Target, an NAD(P)H-hydrate dehydratase from Actinomycetota: MGMRTRLLAPIAPTSHKYLRGRVGIIAGSDKYPGAAVLCVGGARRGGAGYIKFFDTYSFDSNLFSNTPSRATNLVLQRYPDVVALRKFSSTDCDAIVVGSGSPKIRSIPFAPFTVLDSSAMKRASKVSKNSIIIMTPHEGEARELGFDTSDREECARKMAQEFSAYVVLKGAKTIIAARSGLLHVDKNGSSDLSTAGTGDILAGLIGSMLASWQPDSDEQIIEVIAYAVKAHGLAGKLAATQGLPVVATDILDALPKIFLKN

Starting nanobody, numbered sequentially rather than by an antibody scheme: EVQLQESGGGLVQAGGSLRLSCAASGRTSSINRMGWFRQAPGKEREFVAEIKWSGSRTYYADSVKGRFTISRDNAKNTVYLQMNSLKPEDTAVYYCAAKGWFVWGFGYWGQGTQVTVSS

The two are predicted to dock like this:
Amino acid sequence: MGMRTRLLAPIAPTSHKYLRGRVGIIAGSDKYPGAAVLCVGGARRGGAGYIKFFDTYSFDSNLFSNTPSRATNLVLQRYPDVVALRKFSSTDCDAIVVGSGSPKIRSIPFAPFTVLDSSAMKRASKVSKNSIIIMTPHEGEARELGFDTSDREECARKMAQEFSAYVVLKGAKTIIAARSGLLHVDKNGSSDLSTAGTGDILAGLIGSMLASWQPDSDEQIIEVIAYAVKAHGLAGKLAATQGLPVVATDILDALPKIFLKN
Amino acid sequence: EVQLQESGGGLVQAGGSLRLSCAASGRTSSINRMGWFRQAPGKEREFVAEIKWSGSRTYYADSVKGRFTISRDNAKNTVYLQMNSLKPEDTAVYYCAAKGWFVWGFGYWGQGTQVTVSS
């Protein structure tokens, strides 16, 4: 009847690339190549079936090299199955992440969702008007953009309105705000998530989950972002139980275990 | 729990048309996507078409693109597969499937409906 299906809720063996999303990553630089590796690592955990890494030299108008960038080389050394691209005049990504360490960019390829992290948030005006923007500031970055962080919920709401974006204000309690005024508070963070590179992982994870689930409404978009933030926080807590100070790559190792428990 | 029930299969001559239906019941708000898969004798189950539950985004396998159309009627919680210009190689059991929110694959399946295309 349906008994085999109900007893064995297996990963569907017919999950093809058509059924999983495509996420594009623009992250890292010659100065900060590790940010690219961590952002791609996060994206690999978010369920997207296809990850494109865009070579950072493709976005710097003063570079004309056939040699892959340092960030691209490190990404491929760690993740040889990632598709590294130098050409981006058109894209078939369901989401694009512009992560930390990325070079100044003149334009961002179109995708239905665009995640802007770190210094990329200063380039929100370069995102297509038809793309939904997600910004992932921590409190210092929000202050640098001119926002008062004394009331973190109001800060996130004002940023969401100013940039017409979804804002993920990172902290021990991460605030997720929509431009509509909808708000979610995640309580799964910890001090272990203040370690360098954990934000890069989260940005990649959010982009990958948006690509995979392709939400349509404010509520659904917030639910997808909240799921990513919760999983990231729980992964940090799980990593901390191993008895050593948490480093960013411990989060990557813990994420699959969080998803299996759910 | 989501239950899926296919209907509309049968015997048709090459070049003909059929329309499959899949009625969803139960907790249909938990559905992210609906799709059609098919399995010919001795072959692996293969993807045919997919539609987002809320919205109009669709995806098709190359072998059916231009011939098959997936659509939905949200008032009836039903997804359709219009199959035109049928070929003998389209002969298979056709399964309706659903993918839930925060579940990584198609976890809900119908019983299947036989489509036979004679030359």

The site on the target combined helical residues, including W213, Q220, E223, V224 and Y227, with loops carrying H16, Y18, R20, D94 and Q214 to D216. All structures and binding effects described here were computed, and none was measured. Each design was made from the current lead, initially the starting nanobody, and compared with it.

The first design was S54L+G100Y. In the nanobody's CDR2, S54 had hydrogen-bonded to target D216, while G100 in CDR3 only grazed target W213. Predicted affinity decreased sharply. The model could not place the variant reliably, so no new contacts could be read. Leucine cannot replace serine's hydrogen bond, and tyrosine needs far more room than glycine, so either edit may have been responsible.

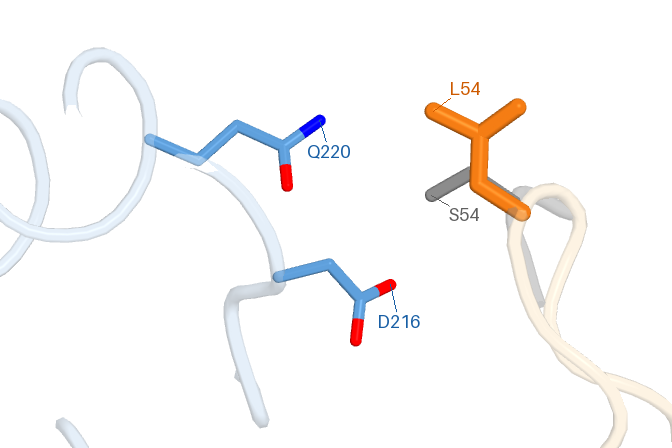
S54L near target D216 and Q220, with the variant laid onto the earlier pose (old side chain gray, new orange, target blue). Each close-up shows one of several predicted models, with close polar atoms joined by dashes; only those that persist from model to model count as bonds in the text.

R57H+F102Y changed a CDR2 arginine that formed a salt bridge with target D94 and a CDR3 phenylalanine lying against target W213, E223, V224 and Y227. The pair was strongly disfavored by the calculation, and no dependable pose emerged. Histidine is shorter than arginine and mostly neutral, while tyrosine brings a hydroxyl to a largely hydrophobic patch; either could have hurt.

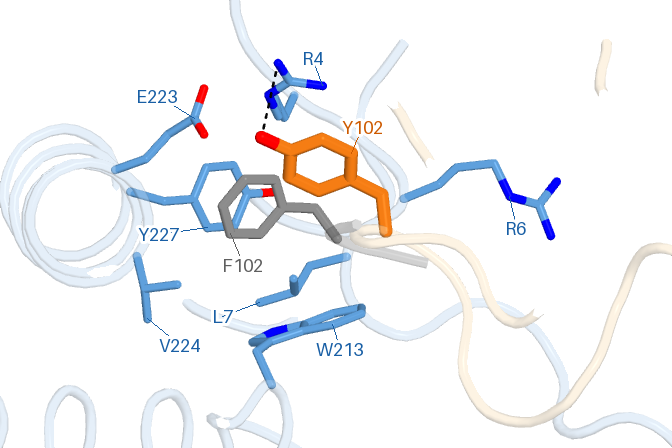
F102Y with target W213, E223, V224 and Y227.

In N32Y+S54H, the CDR1 asparagine had touched target W213 and hydrogen-bonded to its backbone, and S54 had bonded to target D216. Predicted binding was weaker. In a shifted pose, Y32 bonded to the backbone of target S212 and W213, but H54 only brushed D216, and nanobody W101 left target P215. The lost serine bond may have outweighed what the tyrosine added.

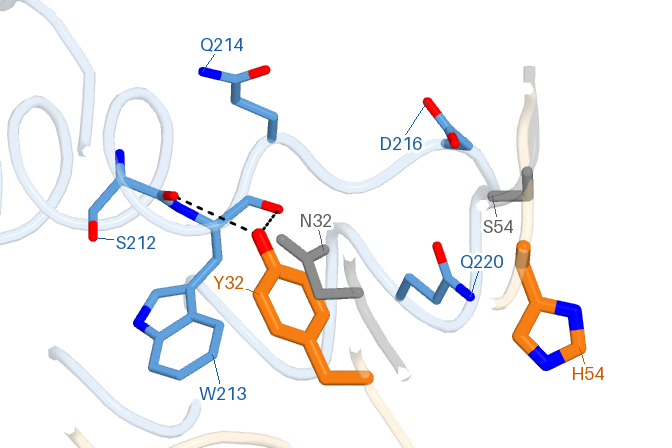
N32Y+S54H with target S212, W213, Q214, D216 and Q220.

R33F replaced a CDR1 arginine that hydrogen-bonded to the backbone of target L19. Predicted affinity increased, and this became the current lead. The nanobody shifted, with F33 resting against target W213 and Q214. Its K99 gained a hydrogen bond to the backbone of target S212, and its V103 backbone one to W213, while Y59 bonded to target D94 as R57 lost that salt bridge. A nonpolar ring probably suited this surface better than a charge that is costly to bury.

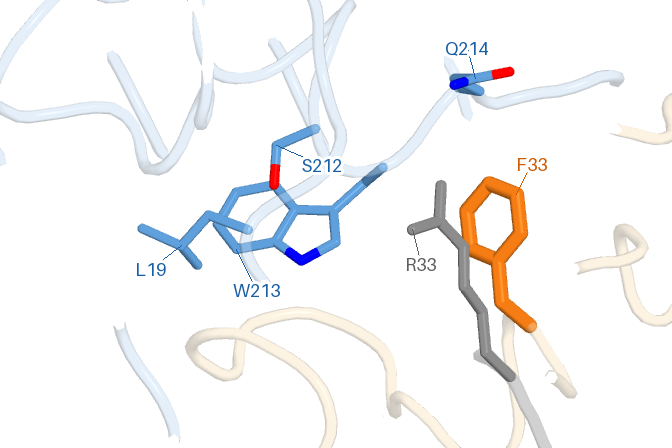
R33F with target L19, S212, W213 and Q214.

Next came V103T in CDR3, where valine touched target A9 and bonded through its backbone to target W213. Predicted binding was about the same, and the edit was not kept. T103 gave up A9 but retained the backbone bond, and a shift in pose exchanged several polar contacts. The backbone bond, which a similarly shaped threonine could preserve, seemed to matter more than the A9 contact.

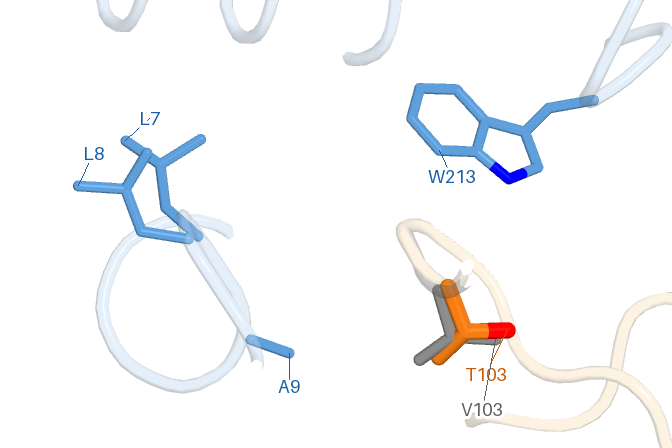
V103T with target L7, L8, A9 and W213.

S54T+F106K altered the serine bonded to target D216 and a CDR3 phenylalanine at the fringe of target Y18 and R20. By the model, this design was far less likely to bind, and its position on the target was uncertain. Threonine keeps a hydroxyl but adds a methyl that might crowd the contact, and lysine could be repelled by R20. Neither edit was tried alone.

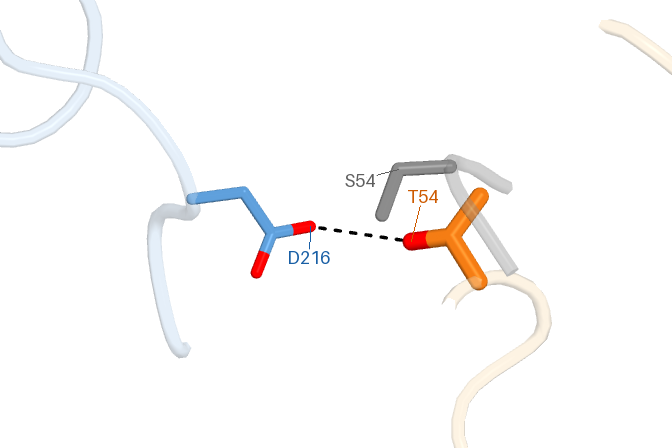
S54T beside target D216.

R27P+R57E paired a CDR1 residue that had no lasting target contact with R57, which now bonded to target Q214 and formed a salt bridge with target D216. The edits were predicted to weaken binding. P27 stayed clear of the target, E57 hardly reached Q214, and nanobody Y59 lost its bond to target D94. Placing an acid near D216 was the likelier cause, although proline could have disturbed CDR1.

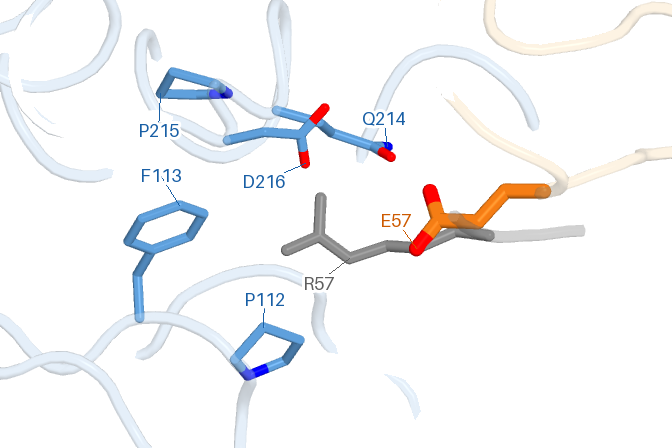
R57E with target Q214, P215 and D216.

Two CDR3 neighbors changed in K99Q+G100K. K99 had bonded to the backbone of target S212, and G100 had skimmed target W213. Predicted binding was stronger, and both edits entered the current lead. Q99 hydrogen-bonded to target R20, while K100 found no consistent partner. Nanobody F33 traded target Q214 for R20 and E50 gained a bond to target Y18, although K52 lost its salt bridge with target D216. Neutral glutamine plausibly made a better neighbor for R20 than lysine, but the two edits were not separated.

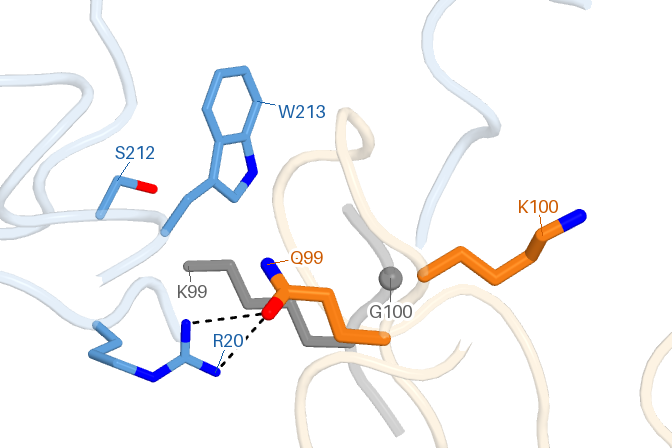
K99Q+G100K with target R20, S212 and W213.

F102L put a smaller hydrophobic residue in place of the ring that covered target W213, E223, V224 and Y227. Predicted affinity was essentially unchanged, so the current lead stood. L102 retained W213 and Y227, while nanobody W101 picked up V224 and a hydrogen bond to E223. The tryptophan apparently made up for what leucine could not reach.

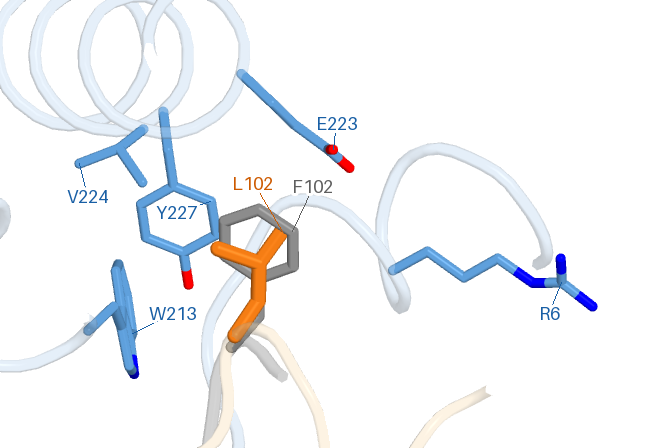
F102L with target W213, E223, V224 and Y227.

F102Q+G105R changed the same ring, together with a CDR3 glycine in faint contact with target Y18 and L19. The calculation disfavored it heavily. Q102 bonded to target E223 but left the hydrophobic residues, and R105 lay against target A12 and T14. Nanobody V103 and W104 lost their hydrogen bonds to target W213 and G46, respectively. Either the polar residue or the added bulk may have unseated CDR3.

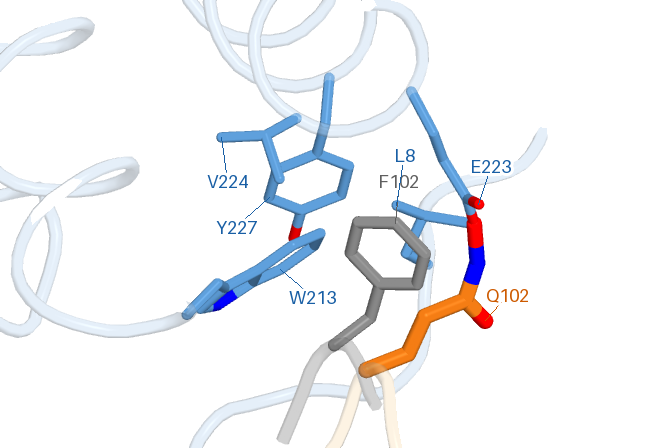
F102Q with target W213, E223, V224 and Y227.

Farther along CDR3, F106L+G107F replaced a ring resting on target Y18 and a glycine just within reach of target T14. Predicted binding was much weaker. L106 still met Y18, but F107 made no stable contact. The nanobody framework lost contacts with target H16, and the V103 backbone bond disappeared. The loop may have needed glycine's flexibility or the larger residue at 106.

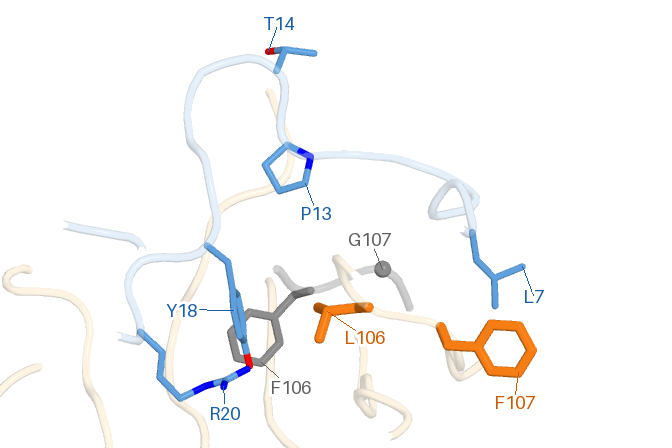
F106L+G107F with target T14, Y18 and R20.

F102V+F106Y edited both CDR3 phenylalanines, one on the target's W213 patch and the other on its Y18. A large decrease in affinity was predicted. Y106 kept Y18, but V102 only grazed W213 and target R6 to A9, and nanobody V103 and W104 again lost their hydrogen bonds. Valine was perhaps too short to do what leucine had done, though the added hydroxyl at 106 could also have contributed.

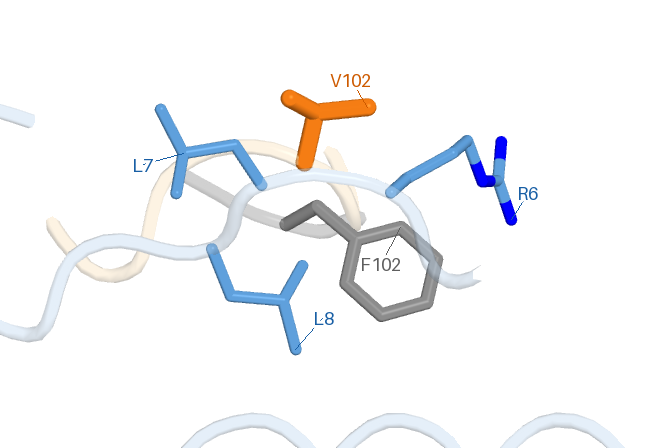
F102V near target R6, L7 and L8, with the old binder laid onto the new pose.

Y59F+F102L combined the leucine edit on the target's W213 patch with a change to a CDR2 tyrosine that touched and hydrogen-bonded to target Q214. The calculation favored the pair, which became the current lead. F59 lay against target R20 and Q214, and L102 touched W213. Nanobody F33 regained Q214, while K52 and W101 bonded to target Q220 and E223, respectively. Since F102L alone had been neutral, the gain probably came from Y59F or from the combination; losing the hydroxyl may have let the ring settle against R20.

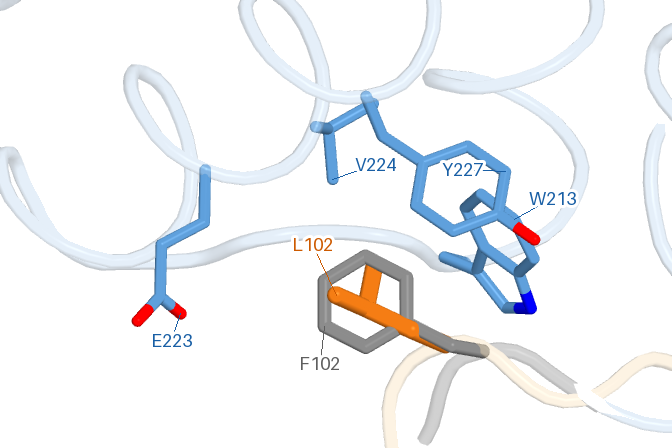
F102L with target W213, E223, V224 and Y227.

F33Y added a hydroxyl to the CDR1 ring that contacted target R20 and Q214. This was predicted to weaken binding greatly. The pose moved and Y33 kept only R20, while nanobody N32, F37 and F47 lost their contacts with target W213, H16 and Y18, respectively. The snug site probably had no room or partner for the hydroxyl.

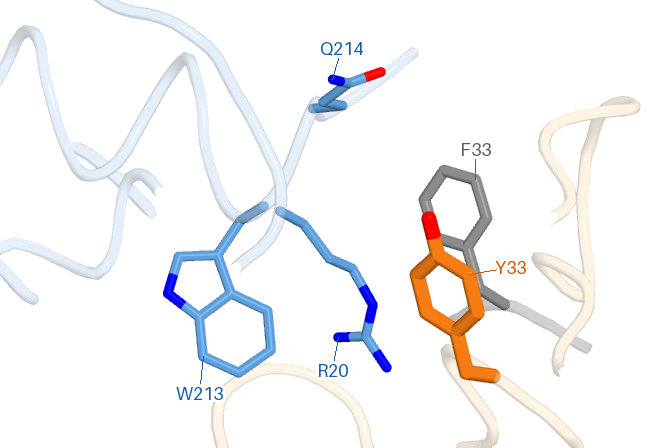
F33Y with target R20, W213 and Q214.

With S56E, the residue replaced was a CDR2 serine that touched and hydrogen-bonded to target D216. The model rated this design less likely to bind. E56 made no persistent contact, and nanobody R57 and V103 lost hydrogen bonds to target Q214 and W213, respectively. Exchanging a hydrogen-bond donor for a negative charge beside an aspartate was the likely cost.

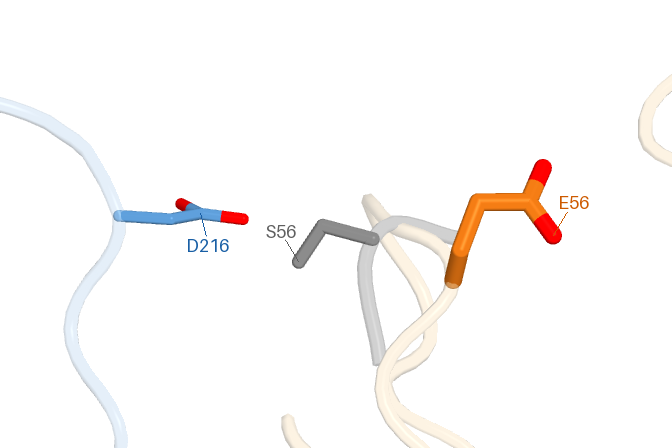
S56E beside target D216.

W101Y+V103I changed a CDR3 tryptophan that spanned target W213, P215, Q220 and V224 and bonded to E223, along with the valine whose backbone bonded to W213. Predicted affinity fell steeply. Y101 gained a bond to the Q220 backbone but lost W213 and E223. I103 touched target A9 without the backbone bond, and nanobody W104 lost its bond to target G46. The smaller ring, the larger neighbor or both may have displaced the loop.

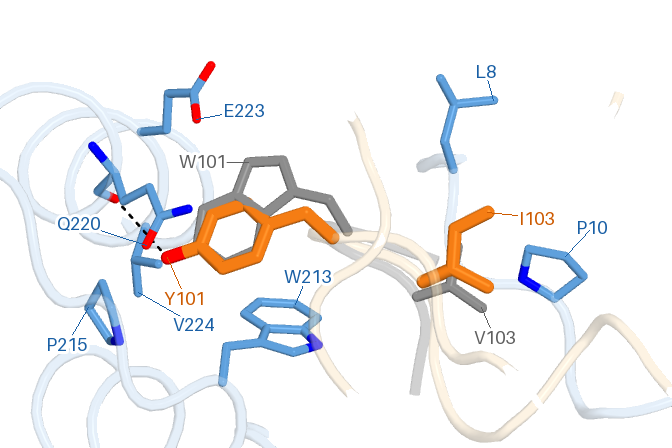
W101Y+V103I with target W213, P215, Q220, E223 and V224.

The best design overall carried R33F+Y59F+K99Q+G100K+F102L. Its modelled interface was confident, and its predicted binding was far stronger than that of the starting nanobody.

Final sequence: EVQLQESGGGLVQAGGSLRLSCAASGRTSSINFMGWFRQAPGKEREFVAEIKWSGSRTFYADSVKGRFTISRDNAKNTVYLQMNSLKPEDTAVYYCAAQKWLVWGFGYWGQGTQVTVSS

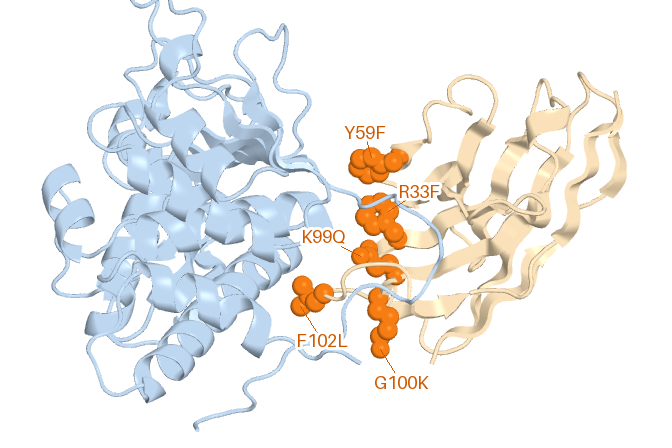
The final complex, with the target pale blue, the nanobody pale orange and side chains that differ from the start as orange spheres.

Overall, the predictions favored a hydrophobic CDR3 gathered around target W213. In the nanobody, this meant tryptophan at 101, leucine or phenylalanine at 102, and valine or threonine at 103 with its backbone bond intact. W104, never edited, covered target G46, G47, M209, W213 and F259. Near target R20, the favored nanobody residues were phenylalanines at 33 and 59 and glutamine at 99, the last tested only with K100. Near target D216 and Q214, they were serines at 54 and 56 and arginine at 57.

The predictions argued against tyrosine at nanobody position 33 and acidic residues near target D216. Designs that enlarged S54, replaced F106, added bulk at G105 or G107, or put a polar or shorter residue than leucine at 102 were also disfavored, although each of those changes came with a second edit.